Designing a nanobody against Francisella tularensis dihydrofolate reductase

The starting design was a 118-residue nanobody directed at dihydrofolate reductase from Francisella tularensis. All structures and outcomes here were computed, and none was confirmed by experiment.

Target sequence, possibly only part of the enzyme: DLKNLKKITENKYIVICRKTFESIGRPLPNRKNIILTRNKEYKQDKCLIINSNQDILNYAESKPHYEIFIIARAQIYKEYLKYADRVYIT

Starting design: EVQLQASGGGLVQPGGSLRLSCAASGITLSDYNVSWYRQAPGKQREVVATIQVDGDTKYQDSVEGRFTISRDMAKNTVYLQMNSLKPEDTAVYFCNADGFYGSPDEYWGQGTQVTVSS

This is the structural model for those sequences.
């Protein structure tokens, strides 16, 4: 539910797979939008781009005072449980 | 051009106090999550204190109760009050501003040396 997603992630950091981001269509305001894609040439205004799961881990370890949400579909959420404080399943 | 200027470091005896300042130009710090990091020789940089845009504060366990992060919106400055200093607090301290609106929207100040020695 997009309304619930916006509410619980306000003022937080969110990591979104590229396809999920493109389904939403724009960066969600008032939070840090981080797009995960293996395409190193991918660009999106107002977003931080991260290219690998290890880079997500490294980023999260550098920001231990921030809540980082992983926005993932159910079929892949297990891959992200070890990297995140919370995983939001869509 | 965005600049974060960290200052206020120095040499102090154990049990002493210092106040670090991070003054910003080119951005409004109250729009950013602001953190103080420290790095001792041969160690990885670690966060010690954070003040978030909404005013919420968080501290590394080893400094909680001794350090206080605060901001003065009129002076566009974030402070770290360090009390009851210990030799293990010796490090170069850096301020960091991390915003919501793109890449890059994260800025680092140059460091200020804090040395706690008897």
């Amino acid at each position: 539910d997009l309304k619930n997603l916006k509410k619980i992630t306000e003022n937080k950091y969110i990591v979104i797979c590229r396809k999920t981001f493109e389904s939403i269509g724009r960066p969600l305001p008032n939070r840090k939008n981080i797009i995960l894609t293996r395409n190193k040439e991918y660009k999106q205004d107002k977003c931080l781009i991260i290219n690998s799961n290890q880079d997500i881990l490294n980023y999260a370890e550098s920001k231990p005072h921030y809540e980082i949400f992983i926005i993932a579909r159910a079929q892949i959420y297990k891959e992200y449980l070890k990297y995140a404080d919370r995983v939001y399943i869509t | 051009e965005v600049q974060l200027q960290a200052s206020g470091g120095g040499l102090v005896q154990p049990g002493g106090s210092l106040r670090l300042s991070c003054a910003a130009s080119g951005i409004t710090l109250s729009d950013y999550n602001v953190s103080w990091y420290r790095q001792a020789p041969g160690k990885q940089r670690e966060v010690v204190a954070t003040i978030q845009v909404d005013g919420d504060t968080k501290y590394q366990d080893s400094v909680e109760g001794r350090f206080t992060i605060s901001r003065d919106m009129a002076k566009n400055t974030v402070y770290l009050q360090m009390n009851s200093l210990k030799p293990e607090d010796t490090a170069v301290y850096f301020c960091n501003a991390d915003g919501f609106y793109g890449s890059p929207d994260e800025y680092w100040g140059q460091g200020t040396q804090v040395t706690v020695s008897s």

Numbering runs sequentially along each chain, without an antibody scheme. In the binder's CDR3, Asp98 hydrogen-bonded to target Tyr13 and formed salt bridges with Lys32 and Lys63, while the Gly99 backbone hydrogen-bonded to Lys32. Binder Phe100 lay against target Asn11, Asn30, Arg31 and Lys32, binder Tyr101 hydrogen-bonded to Asn30, and binder Glu106 paired with Lys63.

The target loop bearing His65 and Tyr66 met binder Asn33 and Ser35 of CDR1, framework Val47, and Thr50, Gln52 and Lys58 of CDR2. Binder Asn33 also hydrogen-bonded to target Tyr13, and binder Tyr37 to the backbone of target Ser62. Each variant was made from, and compared with, the best design so far, called the baseline.

1. Taken as a pair, K58Q and Y101D gave a variant predicted to bind about as tightly as the baseline. Binder Gln58 still rested against target His65 but lacked the lysine's hydrogen bond to its backbone. Binder Asp101 lay against target Pro29 and Asn30 and hydrogen-bonded to the Asn30 backbone, in place of the tyrosine's bond to that residue. Losses and gains may have balanced, and neither mutation was kept.

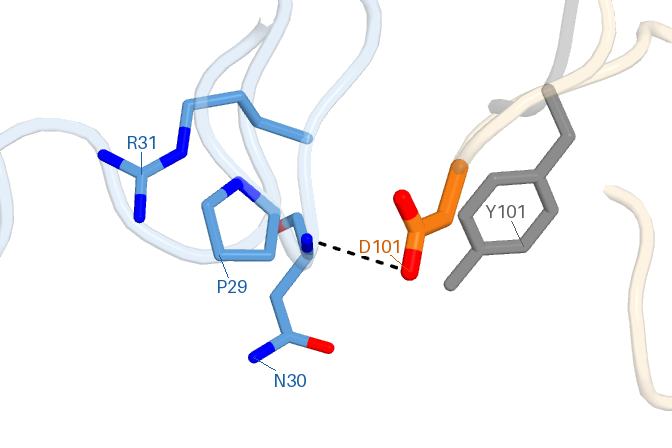
Y101D is shown beside target Pro29, Asn30 and Arg31, with the old side chain gray, the new one orange and target residues blue. Dashes in these pictures mark polar contacts in a single prediction; the text counts only contacts that most of the models share.

2. After T50W and Q52M in CDR2, predicted binding improved. Both old residues had hydrogen-bonded to target His65. Those bonds disappeared, with Trp50 packing against target His65 and Tyr66, and Met52 against Tyr66. Among other shifts, binder Ser35 gained a hydrogen bond to His65, while binder Lys58 lost contact with it. Larger nonpolar surfaces plausibly suited the two target rings, though neither mutation could be credited separately. Both entered the baseline.

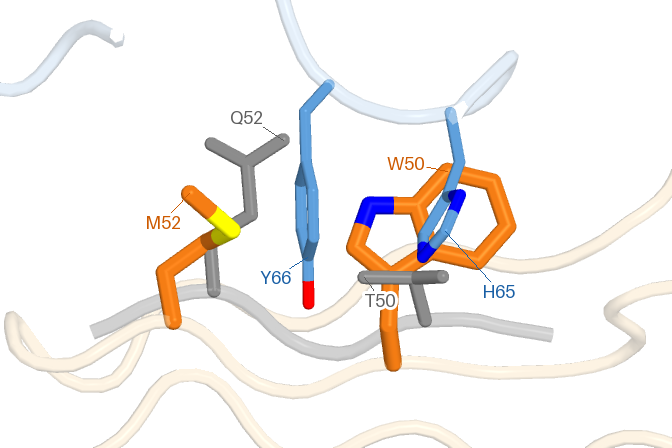
T50W and Q52M are shown with target His65 and Tyr66.

3. G99Y, compared with the baseline, was predicted to reduce affinity greatly. Gly99 in CDR3 had hydrogen-bonded through its backbone to Lys32 on a target strand, and the variant could not be placed reliably on the target. Such a close backbone approach may have left no room for a ring. Glycine stayed.

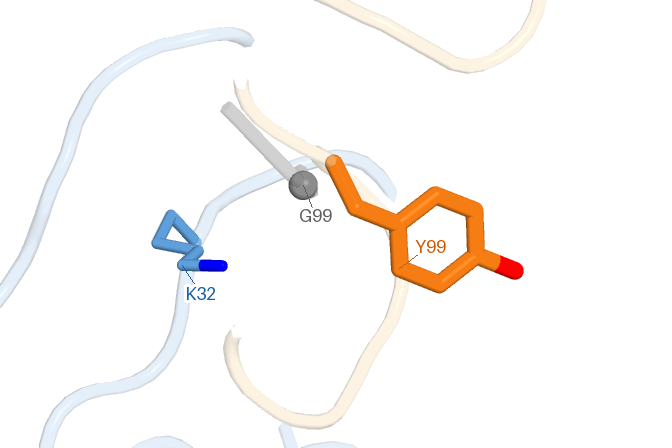
G99Y is shown with target Lys32.

4. The binder was altered by G99S, and its modelled grip loosened sharply. Again no dependable pose emerged. Since even a small side chain was poorly tolerated, the approach to target Lys32 probably required either very tight clearance or backbone angles that favor glycine. The mutation was discarded.

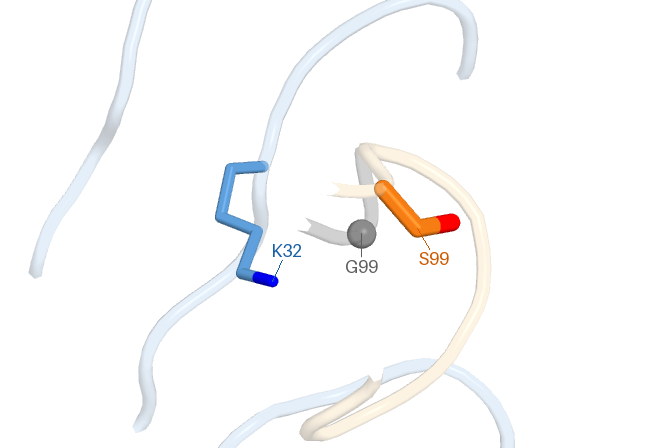
G99S is shown with target Lys32.

5. After M52V, the binder showed a loss in predicted affinity. Met52 had packed against target Tyr66, which the shorter, branched valine only grazed. A salt bridge gained between binder Asp98 and target Lys63 did not compensate. Reach seemed to matter here, and methionine was retained.

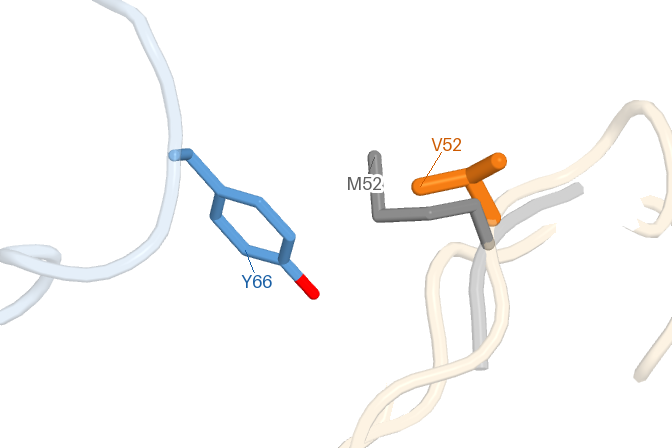
M52V is shown with target Tyr66.

6. Taken alone, Y101F gave a variant expected to bind more tightly than the baseline. By this stage binder Tyr101 lay against target Pro27, Leu28, Pro29 and Lys46, and phenylalanine kept the same partners. The contacts therefore did not explain the gain, although a largely nonpolar patch might prefer a ring without a hydroxyl. Phe101 was carried forward.

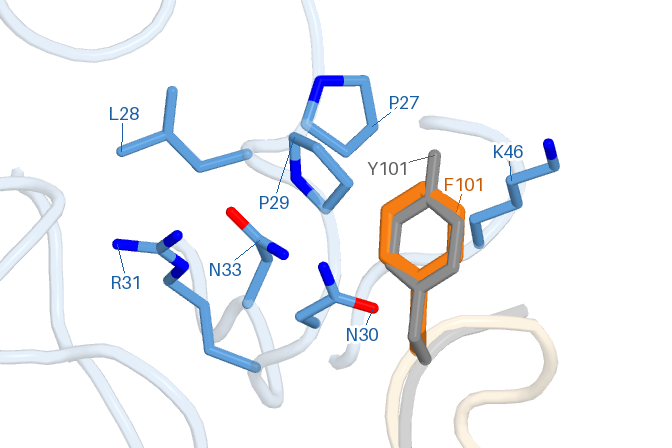
Y101F is shown with target Pro27 through Arg31, Asn33 and Lys46.

7. Computed binding after D54A improved. Both side chains at this CDR2 position scarcely reached target Asn11, and binder Tyr37 lost its hydrogen bond to the target Ser62 backbone. Neither observation accounted for the improvement. Ala54 joined the baseline.

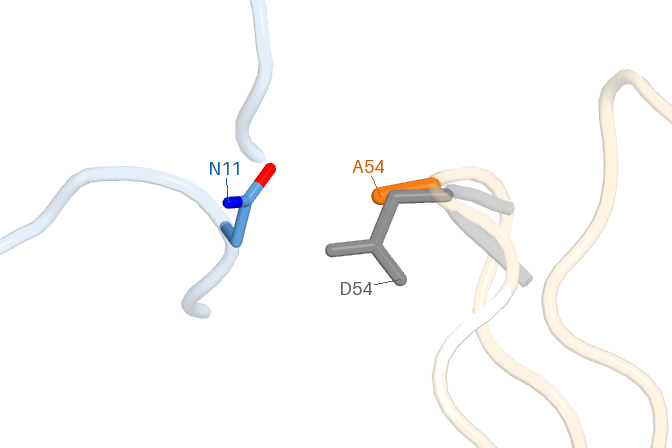
D54A is shown with target Asn11.

8. G99D with F101Y was predicted to reduce affinity severely relative to the baseline. The pair replaced the glycine beside target Lys32 and restored the hydroxyl near target Pro27 through Pro29, and no trustworthy pose resulted. Earlier variants made both mutations suspect, but this one could not separate them. Neither was kept.

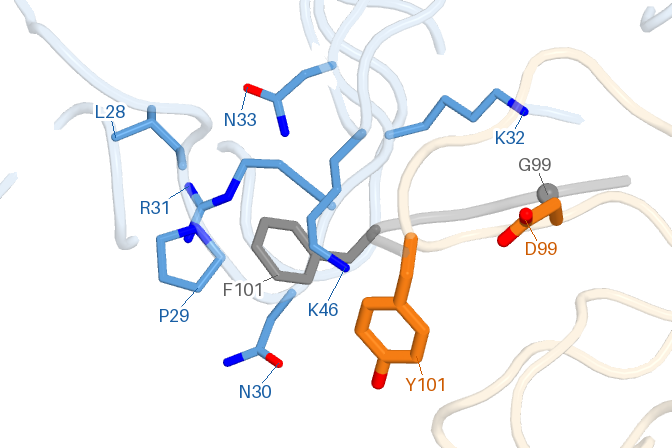
F101Y and G99D are shown with target Leu28 through Asn33 and Lys46.

9. The binder was altered by G99D alone, and its predicted grip became far weaker, with no reliable pose. This mutation was thus damaging even without F101Y. Although aspartate might have paired with target Lys32, aromatic, small polar and acidic replacements had now all fared badly, suggesting a need for glycine itself. The baseline stood.

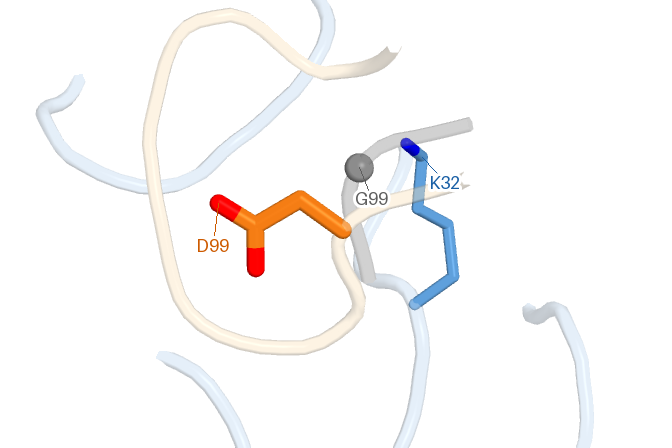
G99D is shown with target Lys32.

10. After G102D and E106D in CDR3, the binder showed a large loss in computed affinity. Asp102 packed against target Lys46, which glycine had hardly reached, and Asp106 preserved the salt bridge to target Lys63. New polar contacts formed with target Ser62 and Lys63, but binder Trp50, Phe100 and Phe101 lost packing against target Tyr66, Asn30 and Pro27, respectively. That lost aromatic packing may have outweighed the gains. Neither mutation could be singled out, and both were dropped.

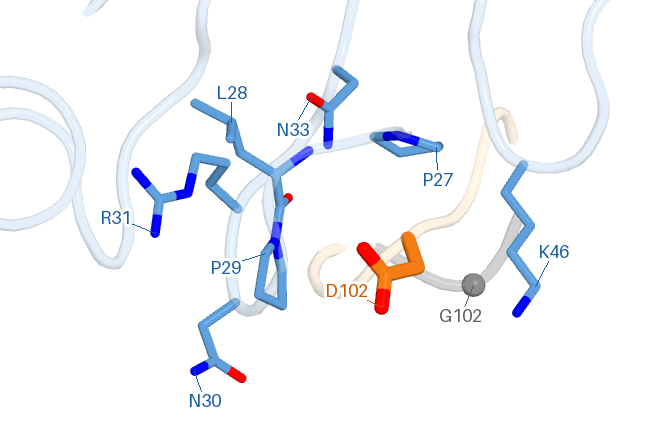
G102D is shown with target Pro27 through Arg31, Asn33 and Lys46.

11. On its own, W50L gave a variant predicted to bind much less tightly than the baseline. Leucine still touched target His65 and Tyr66, and binder Lys58 and Asp98 regained polar contacts with target His65 and Lys63, respectively. The broad tryptophan ring probably covered the two target rings better than leucine could. Trp50 remained.

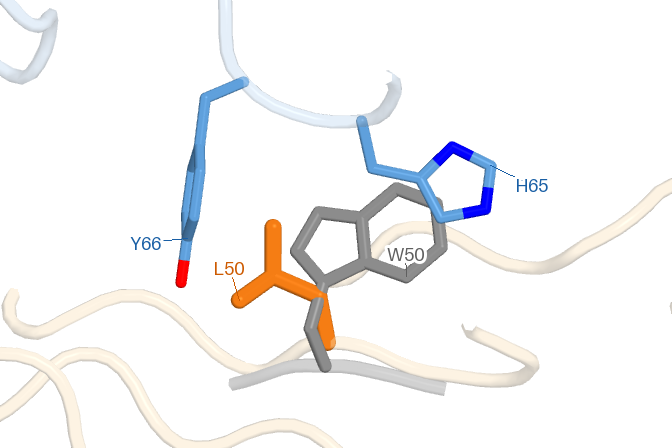
W50L is shown with target His65 and Tyr66.

12. Modelled binding after G102W improved. Where binder Gly102 had only brushed target Lys46, tryptophan packed against it. Lysine has a long hydrocarbon stem and a terminal positive charge, either of which can interact favorably with an aromatic face, and this may explain the gain. Trp102 was adopted.

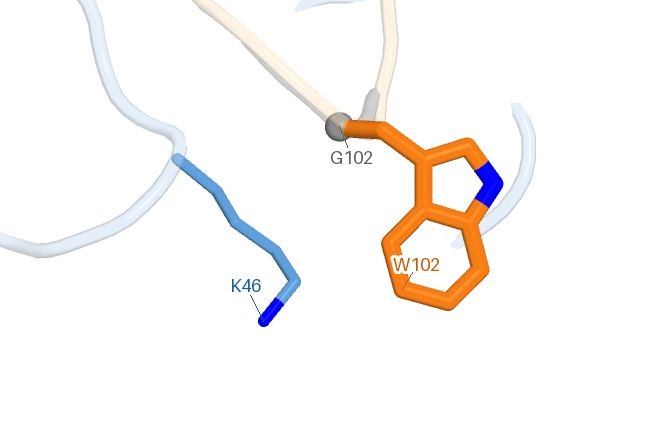
G102W is shown with target Lys46.

13. D98S, compared with the baseline, was predicted to cut affinity steeply. Binder Asp98 had linked two target strand residues, hydrogen-bonding to Tyr13 and forming a salt bridge with Lys32. The variant had no convincing pose, plausibly because a shorter, neutral serine could not serve both partners. Aspartate was kept.

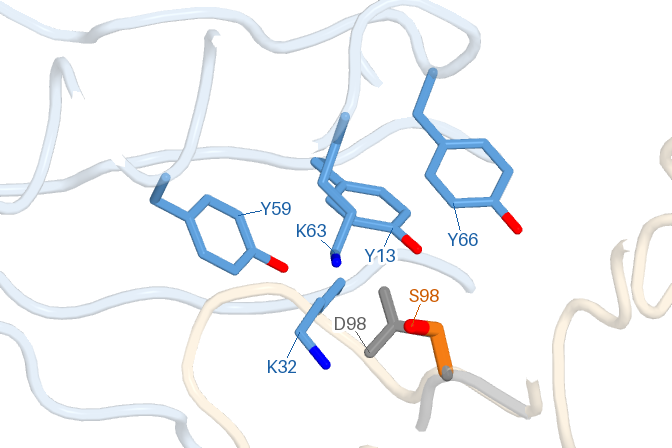
The D98S variant is laid onto the earlier design's pose, with target Tyr13, Lys32, Tyr59, Lys63 and Tyr66.

14. The binder was altered by N33S in CDR1, and its computed grip slackened greatly. Binder Asn33 had hydrogen-bonded to target Tyr13 while resting against target Tyr66. With serine, the binder's placement became uncertain, perhaps because the side chain was too short to span both tyrosines. Asparagine stayed.

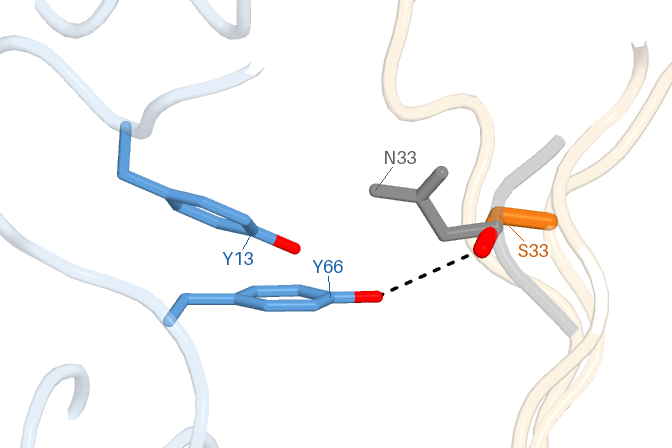
N33S is shown with target Tyr13 and Tyr66.

15. After P104F, the binder showed a major loss in predicted affinity. Pro104 in CDR3 had nestled against target Lys46, Cys47 and Leu48, with its backbone hydrogen-bonded to target Lys32. No reliable complex was obtained for the variant. Phenylalanine may have been too bulky, or the loop may have depended on proline's rigidity. The mutation was rejected.

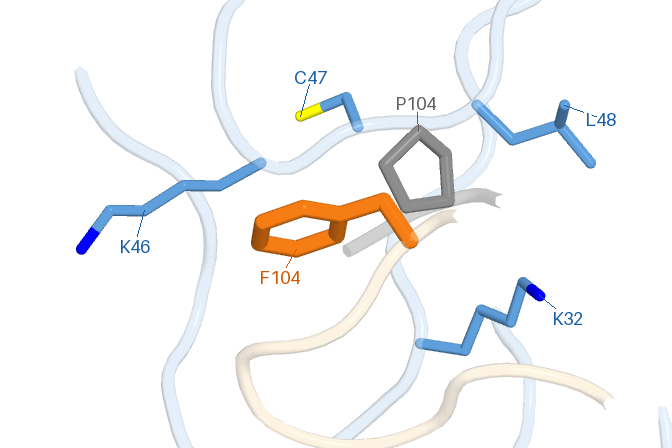
P104F is shown with target Lys32, Lys46, Cys47 and Leu48.

16. Taken together, F100L and S103I gave a variant expected to bind far less tightly than the baseline, and its pose was unresolved. Binder Phe100 had packed against target Asn11, Tyr13, Asn30, Arg31 and Lys32, whereas binder Ser103 had merely skimmed Lys32 and Lys46. Losing the ring was a plausible cause, but isoleucine could also have disturbed CDR3. Neither mutation was retained.

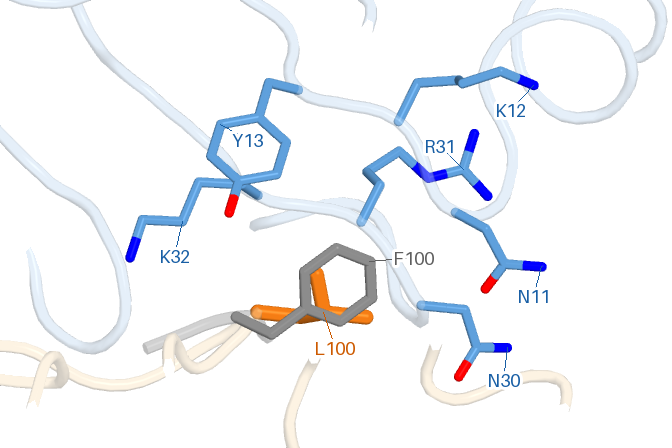
F100L is shown with target Asn11, Lys12, Tyr13, Asn30, Arg31 and Lys32.

The best design overall was variant 12, which carried T50W, Q52M, D54A, Y101F and G102W. It had a confidently modelled interface and was predicted to bind far better than the start.

Final design: EVQLQASGGGLVQPGGSLRLSCAASGITLSDYNVSWYRQAPGKQREVVAWIMVAGDTKYQDSVEGRFTISRDMAKNTVYLQMNSLKPEDTAVYFCNADGFFWSPDEYWGQGTQVTVSS

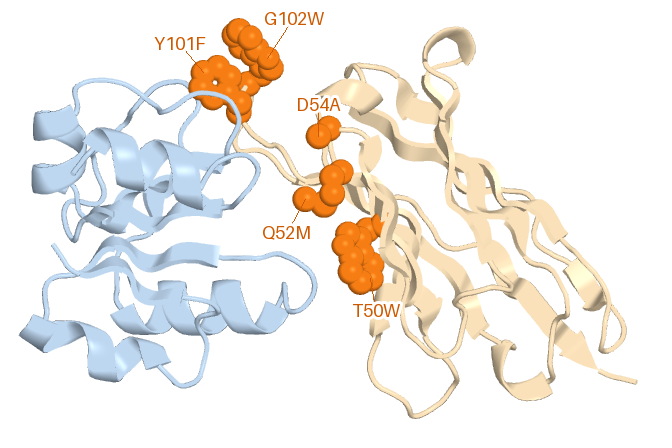
The whole final complex is shown with the target pale blue, the binder pale orange and the side chains that differ from the start as orange spheres.

For this target, the predictions favored a closely fitted polar core around target Tyr13 and Lys32. The binder supplied an amide at Asn33, a carboxylate at Asp98, a bare backbone at Gly99 and a compact, rigid ring at Pro104. Around that core they favored large nonpolar side chains on the binder: Trp50 and Met52 at the target loop bearing His65 and Tyr66, Phe101 on target Pro27 through Pro29, and Trp102 on target Lys46. Binder Phe100 packed broadly and Glu106 paired with target Lys63, though neither was tested alone, and Ala54 was preferred for no evident structural reason.

The predictions argued against adding a side chain at binder position 99, shortening those at 33, 50, 52 or 98, and putting a bulky aromatic at 104. Extra polar contacts with target Lys63 did not appear to make up for poorer packing.